How does a nanobody grip a surface that mixes greasy side chains, polar backbone and positively charged arginines? Nonpolar groups need cover from water, while polar groups that become buried need new partners. That is the problem at this site, made of strands and loops, on an alpha fucosidase A-like C-terminal domain-containing protein from Streptomyces.

Target sequence: MEILPALPAAWPDGSVRGLRARGGVTVDITWAGGEPTRIVVTASRTGELTLHSGLFTGGEKKMKARAGGRYVFTG

Starting nanobody: QVQLVESGGGLVQPRGSLRLSCAASGFVDNIISTSWYRQAPGKEREMVSTILSNGDGTNYSDSVKGRFTISRDNAKNTVYLHMNSLKPEDTAVYYCNAYTLDGNPWGQGTQVTVSS

Backbone model:
Amino acid sequence: MEILPALPAAWPDGSVRGLRARGGVTVDITWAGGEPTRIVVTASRTGELTLHSGLFTGGEKKMKARAGGRYVFTG
Amino acid sequence: QVQLVESGGGLVQPRGSLRLSCAASGFVDNIISTSWYRQAPGKEREMVSTILSNGDGTNYSDSVKGRFTISRDNAKNTVYLHMNSLKPEDTAVYYCNAYTLDGNPWGQGTQVTVSS
Repeated sequence: MEILPALPAAWPDGSVRGLRARGGVTVDITWAGGEPTRIVVTASRTGELTLHSGLFTGGEKKMKARAGGRYVFTG
Repeated sequence: QVQLVESGGGLVQPRGSLRLSCAASGFVDNIISTSWYRQAPGKEREMVSTILSNGDGTNYSDSVKGRFTISRDNAKNTVYLHMNSLKPEDTAVYYCNAYTLDGNPWGQGTQVTVSS
């Protein structure tokens, strides 16, 4: 799952909420200066997720999610 | 996984109006933004207008500001470009582009020709 793999030049700052990803995951994204600054993941089921974003060192974050869990990443 | 199809292009007189449509299909709930680009013969593709999927933000290039309006009908998964006060320099192939969690698909384009 790529959270913000490339940013259009017209959107240096912004946010979107309620994006649907595979696996019953809802994603909210905030970005500034062309880079993601906040990612919120809400999971509908228990399982492992791999998140790809420039927010994370090394470009990815692996995590275990619980059904109904809400997870916030800021860097 | 998201497919985009543009429509609404055609031949129009100067000062005329035209509405372009960008219909999205597939896994459309992962779209972050939808944008219109255009490319005139011999020129590089340029951004025209863009809209966030939740409708909170729109942006326009200076060359179209005040004349074009971008809008979104979420029930139809369609983004529109309302073009008014058309000029010959607006002649181009207009492309729809989406920015999604899974990729950055393009449509195949629709021709707009403004007669001189």

Every structure and binding outcome here is predicted by computer, and none is measured. Numbering runs sequentially along each chain rather than by an antibody scheme, and residues belong to the nanobody unless marked as the target's. Each round starts from the best design so far, and its replacements are discarded unless stated otherwise.

What do I32->L, S33->D and N54->F do in round 1? In CDR1, I32 rests on target V16 and W31, and S33 grazes target P8 and W11. In CDR2, N54 skims target S15, V16 and R17.

The variant is expected to be a much weaker binder. The model cannot place it reliably, so contacts offer no explanation.

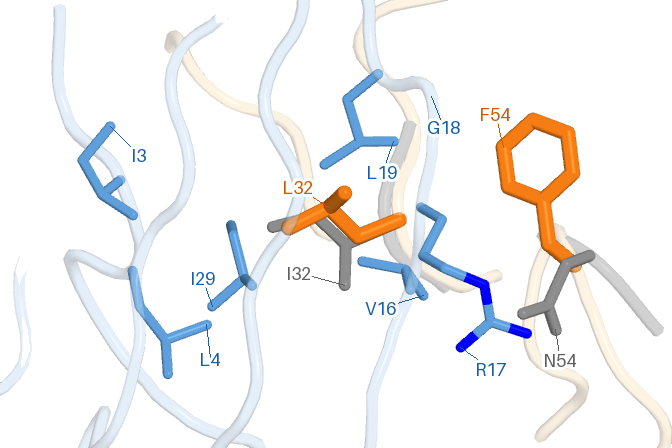
I32->L and N54->F laid onto the earlier design's pose near target V16, R17 and L19, with old side chains gray, new ones orange and target residues blue. Only one of the repeated predictions is pictured each time, with dashes for its possible hydrogen bonds; the description keeps to bonds found in a majority of the models.

How does round 2 fare with D29->F, S33->I and L101->W? D29 in CDR1 pairs backbones with target R20, and S33 grazes target P8 and W11. L101 in CDR3 pairs backbones with target E2 and touches target I3 and L19.

This set is predicted to boost binding greatly and becomes the best design so far. W101 spreads across target M1, P5, L19, R20, A21 and V27 and hydrogen-bonds to the backbone of target E2 and I3. I33 settles against target P8 and W11, while F29 keeps the backbone pairing. N54 and Y99 gain bonds to the backbone of target R17 and P5, respectively. Fuller coverage of nonpolar surface is the likely reason, though no replacement is tested alone.

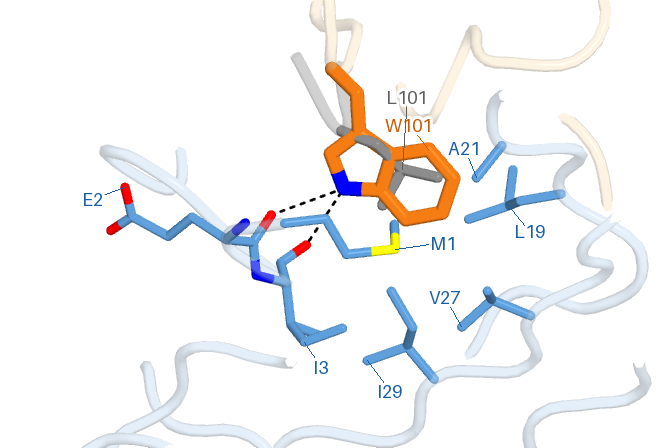
L101->W among target M1, E2, I3, L19, A21 and V27.

What follows from N30->D, N54->R and T58->N in round 3? N54 pairs backbones with target R17, while N30 and T58 only brush target R20 and W11, respectively.

By the model, this design is far less likely to bind. It has no dependable placement, and the cause remains open.

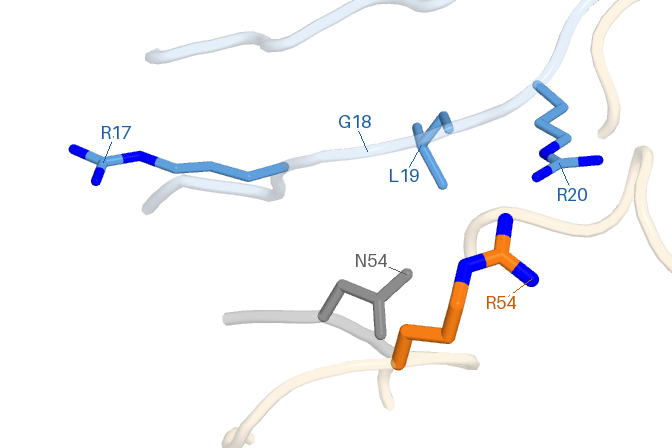
N54->R beside target R17, G18, L19 and R20.

What about D56->Q, T58->F and N59->F, all in CDR2, in round 4? D56 skims target S15, and T58 brushes target W11. N59 leans on that tryptophan and hydrogen-bonds to the backbone of target A10.

They are expected to reduce affinity sharply, and no convincing complex emerges. Phenylalanine's side chain cannot supply a hydrogen bond at 59, which may contribute.

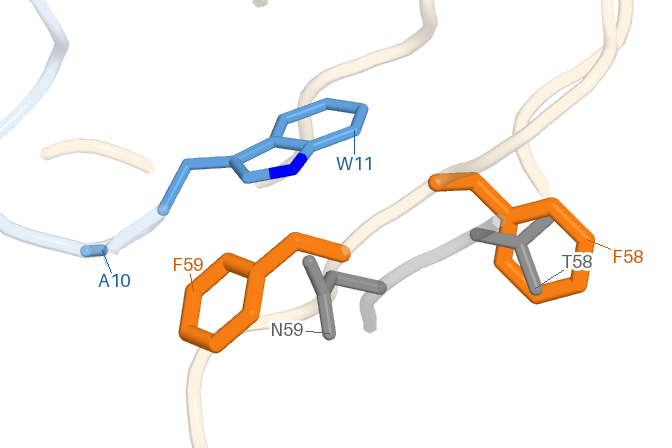
N59->F and T58->F near target A10 and W11.

Do S53->T and D102->E matter in round 5? S53 lightly touches target L19, and D102 in CDR3 forms a salt bridge with target R22.

The pair is expected to hurt. E102 keeps the bridge, but T53 makes no lasting contact, N59 slips off target W11 and Y99 off target L4. These indirect losses may account for the decline.

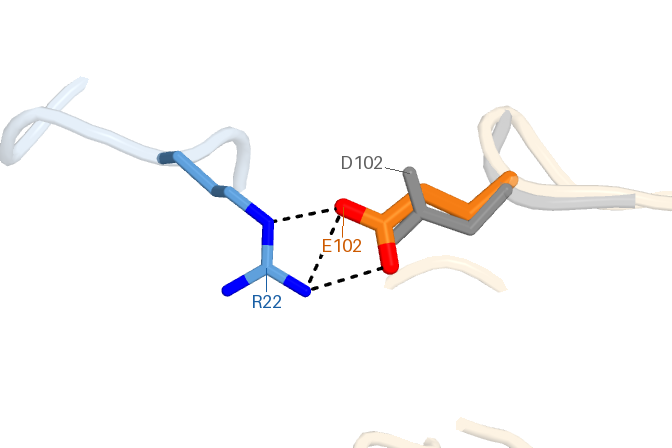
D102->E beside target R22.

What comes of F29->D, N30->S and W101->L in round 6? F29 lies against target R20, which N30 brushes, and W101 covers the patch around target L19 and V27.

These replacements are predicted to diminish binding. D29 keeps the backbone pairing and S30 stays marginal, but L101 reaches only target L19 and A21, and N54 loses its pairing with target R17. The smaller side chain at 101 is the likeliest cause.

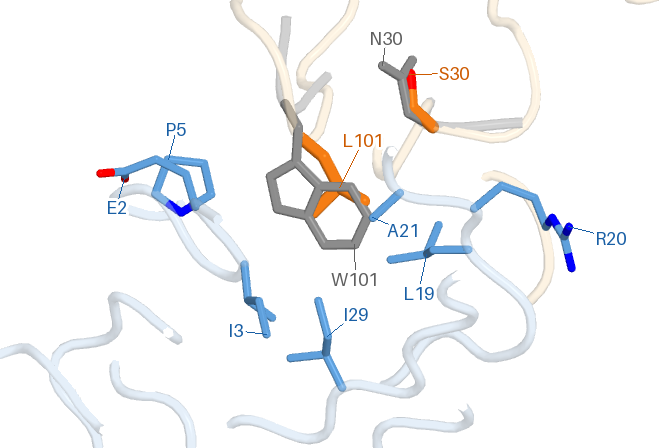
W101->L and N30->S near target I3, L19, R20 and A21.

Where do V28->F and N54->R lead in round 7? V28 has no stable contact, while N54 pairs backbones with target R17 and rests against it.

They are expected to enhance affinity, and both are carried forward. R54 keeps the pairing and lies on target L19, W101 now reaches target I29, and F28 makes no lasting contact. Arginine's long stem may help cover the leucine, although an indirect effect of F28 is possible. R54 also appears in round 3, so its company seems to matter.

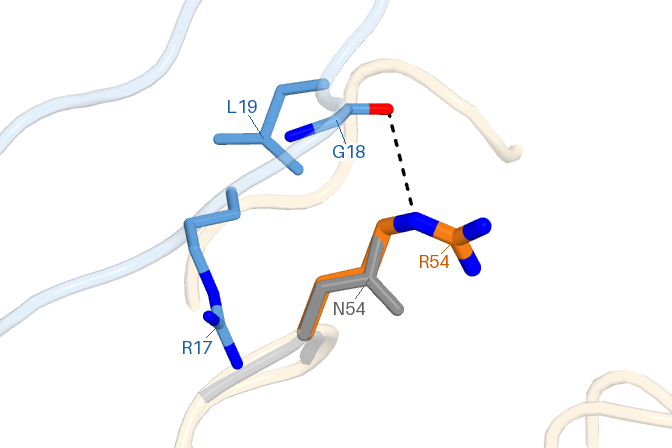
N54->R beside target R17, G18 and L19.

What happens with R54->N and D102->Y in round 8? R54 engages target R17 and L19, and D102 bridges to target R22.

A much weaker binder is expected. Y102 touches target R22 and bonds to its backbone, but the salt bridge is gone. N54 misses target L19, and F27 and F29 let go of target R20. Losing the charge pair plausibly adds to the cost of giving up R54.

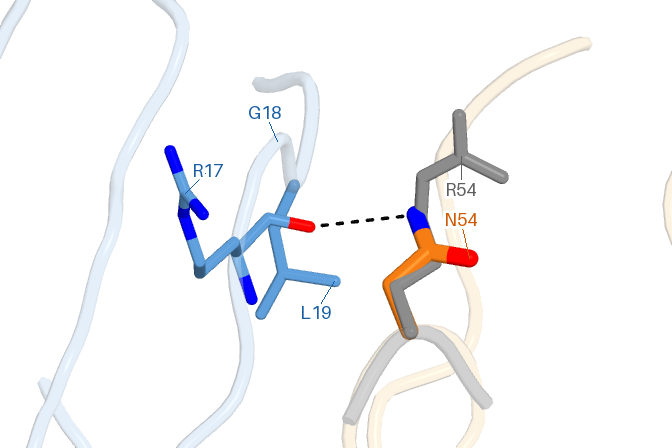
R54->N beside target R17, G18 and L19.

How do F29->E, I33->V and R54->D play out in round 9? F29 lies on target R20, I33 on target P8 and W11, and R54 on target L19.

Together they are predicted to diminish binding severely. E29 and V33 keep their partners, but D54 shifts toward target V16, giving up target L19 and the backbone pairing with target R17, though another hydrogen bond there takes its place. Y99 loses its bond to target P5. Shorter side chains at 33 and 54 may loosen the fit.

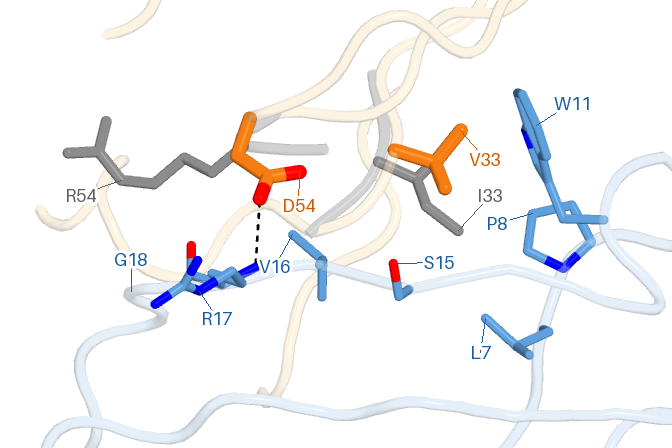
R54->D and I33->V near target P8, W11, V16 and R17.

And F29->N, I32->F and R54->I in round 10? F29 and R54 pair backbones with target R20 and R17, respectively, while I32 sits on target V16 and L19.

Binding becomes far less likely, by the model, which finds no reliable arrangement. A ring at 32 might crowd the target strand, but that is conjecture.

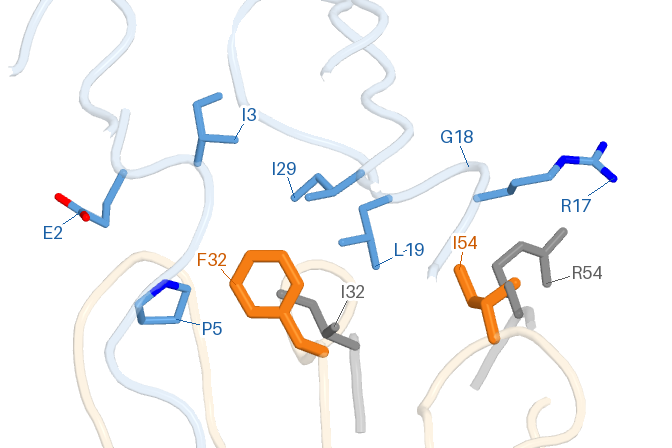
I32->F and R54->I near target I3, R17, L19 and I29.

What does round 11 show with N30->D, R54->A and Y99->F? N30 brushes target R20, and R54 covers target L19. Y99 in CDR3 lines the target loop from L4 to P8, bonding to the backbone of target P5.

The combination is expected to hurt badly, and the complex is too uncertain to read. Removing the arginine stem and the tyrosine hydroxyl could each contribute.

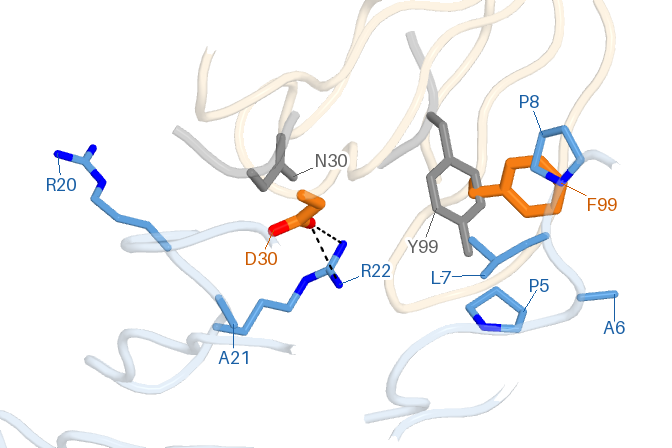
Y99->F and N30->D near target P5 to P8 and R20 to R22.

What is the effect of F29->E, N59->R and Y99->F in round 12? F29 lies on target R20, N59 meets target A10 and W11, and Y99 bonds to target P5.

Affinity is expected to be greatly reduced. E29 adds a salt bridge with target R20 and R59 keeps the asparagine's partners, but F99 loses both the bond to target P5 and the contact with target L4. The missing hydroxyl is a plausible cause, and a new charge pair is no guarantee of improvement.

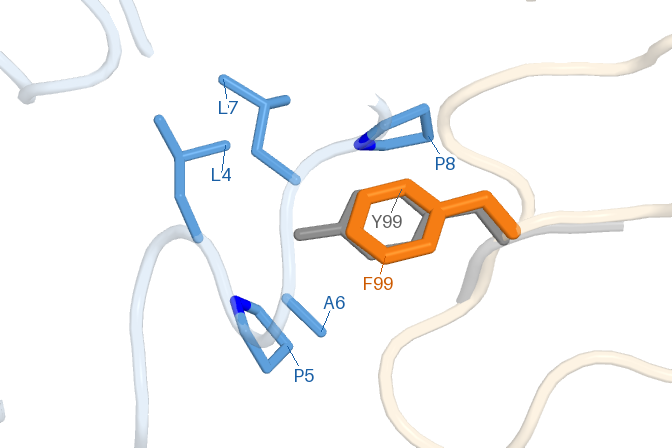
Y99->F along the target loop from L4 to P8.

How does the design respond to F27->P, F29->Y and R54->K in round 13? Both phenylalanines rest on target R20, and R54 engages target R17 and L19.

It is expected to be a weaker binder. K54 preserves the arginine's contacts, but P27 leaves target R20, Y29 loses the backbone pairing there, and W101 loses its bond to target I3. Proline may reshape CDR1.

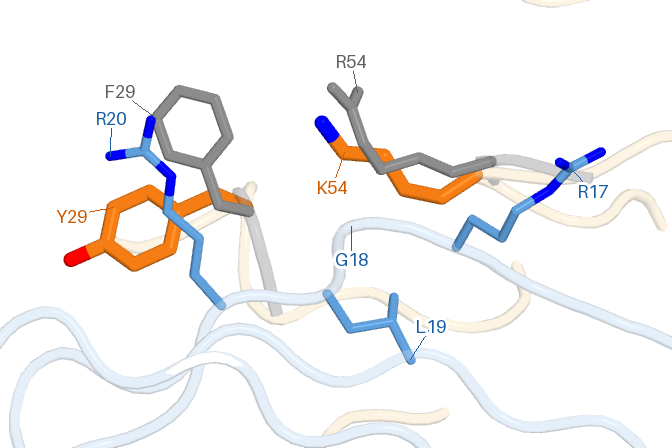
R54->K and F29->Y along target R17 to R20.

What do I33->F and L52->M bring in round 14? I33 touches target P8 and W11, and L52 in CDR2 nestles among target W11, V16 and W31.

They are predicted to diminish binding greatly, leaving no trustworthy complex. Both new residues are nonpolar, so shape probably matters around target W11.

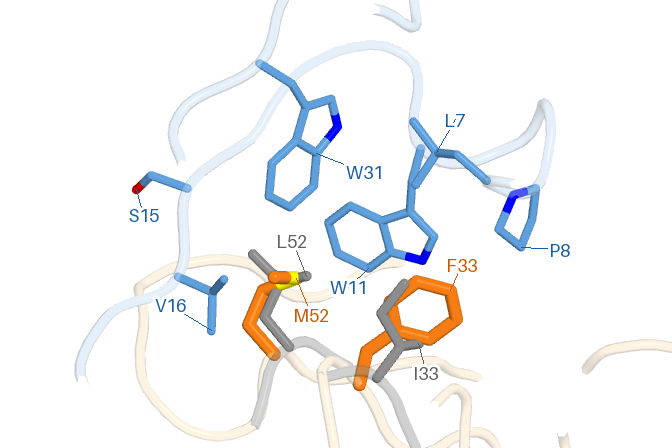
L52->M and I33->F near target P8, W11, V16 and W31.

What of I33->Y, G57->M and N59->F in round 15? All three original residues meet target W11, G57 only faintly, and N59 also bonds to target A10.

The model makes this variant much less likely to bind and cannot settle its position. Added bulk may overcrowd the space around the tryptophan.

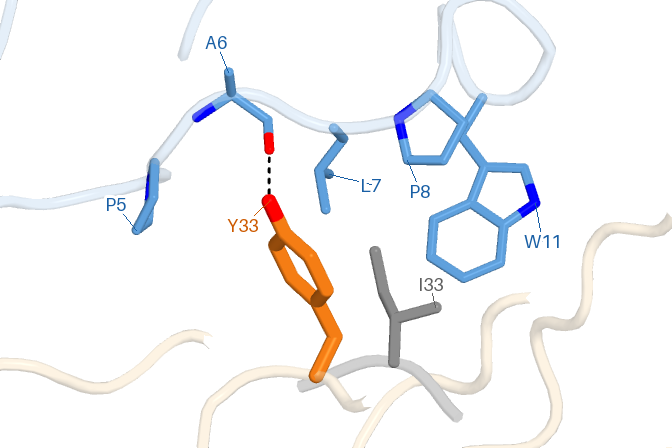
I33->Y near target P5 to P8 and W11.

How do F29->D, S53->T and D102->E combine in round 16? F29 pairs backbones with target R20, S53 grazes target L19, and D102 bridges to target R22.

They are expected to help, and all three enter the best design so far. D29 keeps the pairing and E102 the bridge, while T53 has no stable contact and W101 loses target I29. The contacts do not explain the gain. T53 and E102 are unfavorable together in round 5, so the difference may lie in an acidic D29 near the target's arginines, or in the presence of F28 and R54.

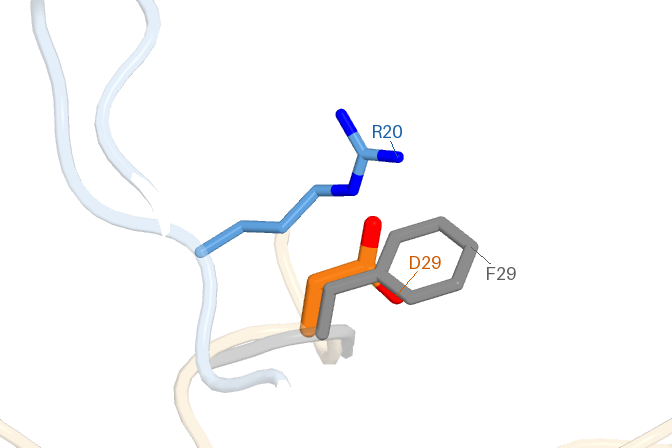
F29->D beside target R20.

What results from I33->V and G55->Q in round 17? I33 rests on target P8 and W11, and G55 skims target S15 and V16.

The pair is expected to reduce affinity substantially. V33 adds target L7 and Q55 meets target V16, but L52 loses that valine and R54 trades its backbone pairing with target R17 for another hydrogen bond. Y99 loses its bond to target P5, as it does alongside V33 in round 9. Either valine or the loss of a flexible glycine may shift the loops.

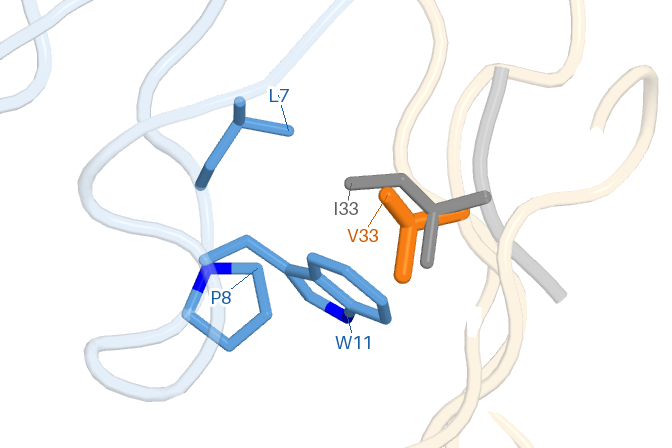
I33->V near target L7, P8 and W11.

What do I33->Q, L52->Y and G57->D do in round 18? I33 and L52 both press on target W11, which G57 brushes.

They are expected to hurt considerably, and no reliable complex is found. More polar side chains probably suit this greasy patch poorly.

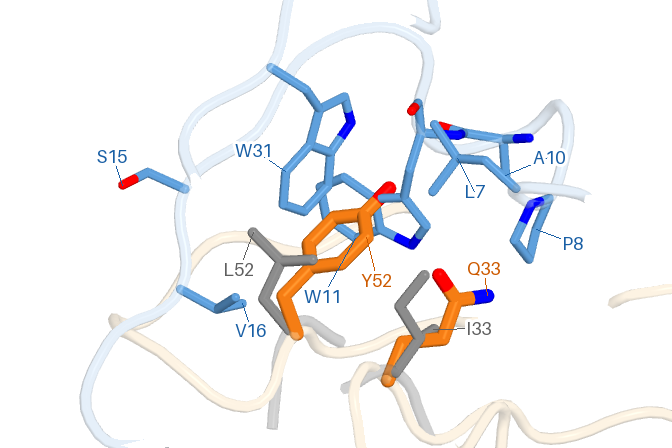
L52->Y and I33->Q laid onto the earlier design's pose near target P8, W11, V16 and W31.

Which design comes out best overall? The one from round 16, which is expected to be a much stronger binder than the start. It carries V28->F, S33->I, S53->T, N54->R, L101->W and D102->E, with position 29 back at aspartate.

Final sequence: QVQLVESGGGLVQPRGSLRLSCAASGFFDNIIITSWYRQAPGKEREMVSTILTRGDGTNYSDSVKGRFTISRDNAKNTVYLHMNSLKPEDTAVYYCNAYTWEGNPWGQGTQVTVSS

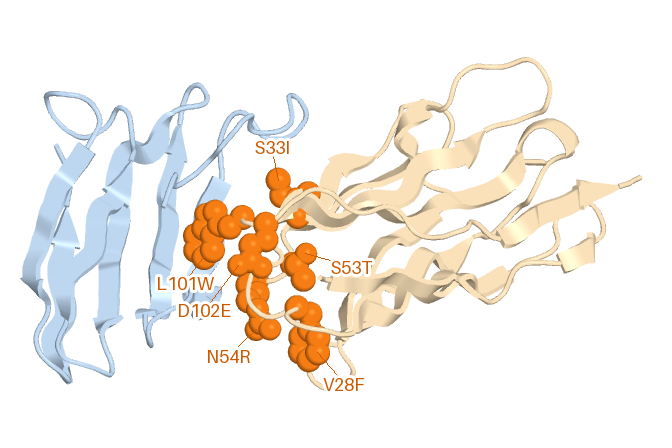
The whole final complex, with the target pale blue, the nanobody pale orange and side chains that differ from the start as orange spheres.

What does this target want from a binder? The predictions favor well-fitted nonpolar side chains supported by hydrogen bonds to the target's backbone. In CDR3, that means tryptophan at 101 over target L19, A21 and V27, tyrosine at 99 bonding to target P5, and an acid at 102 facing target R22. Around target W11 and V16, they favor isoleucines at 32 and 33 and leucine at 52, with T50 and N59 supplying hydrogen bonds. Positions 54 and 29 pair backbones with target R17 and R20. A long arginine suits 54, while 29 accepts aspartate or phenylalanine, with F27 alongside.

The predictions disfavor shrinking 101, removing the hydroxyl at 99 or the charge at 102, placing proline at 27, and putting aromatic rings at 32, 33, 52 or 59. Valine and polar residues at 33 also fare poorly. Because every round combines replacements, each of these preferences is an inference that may depend on its neighbors.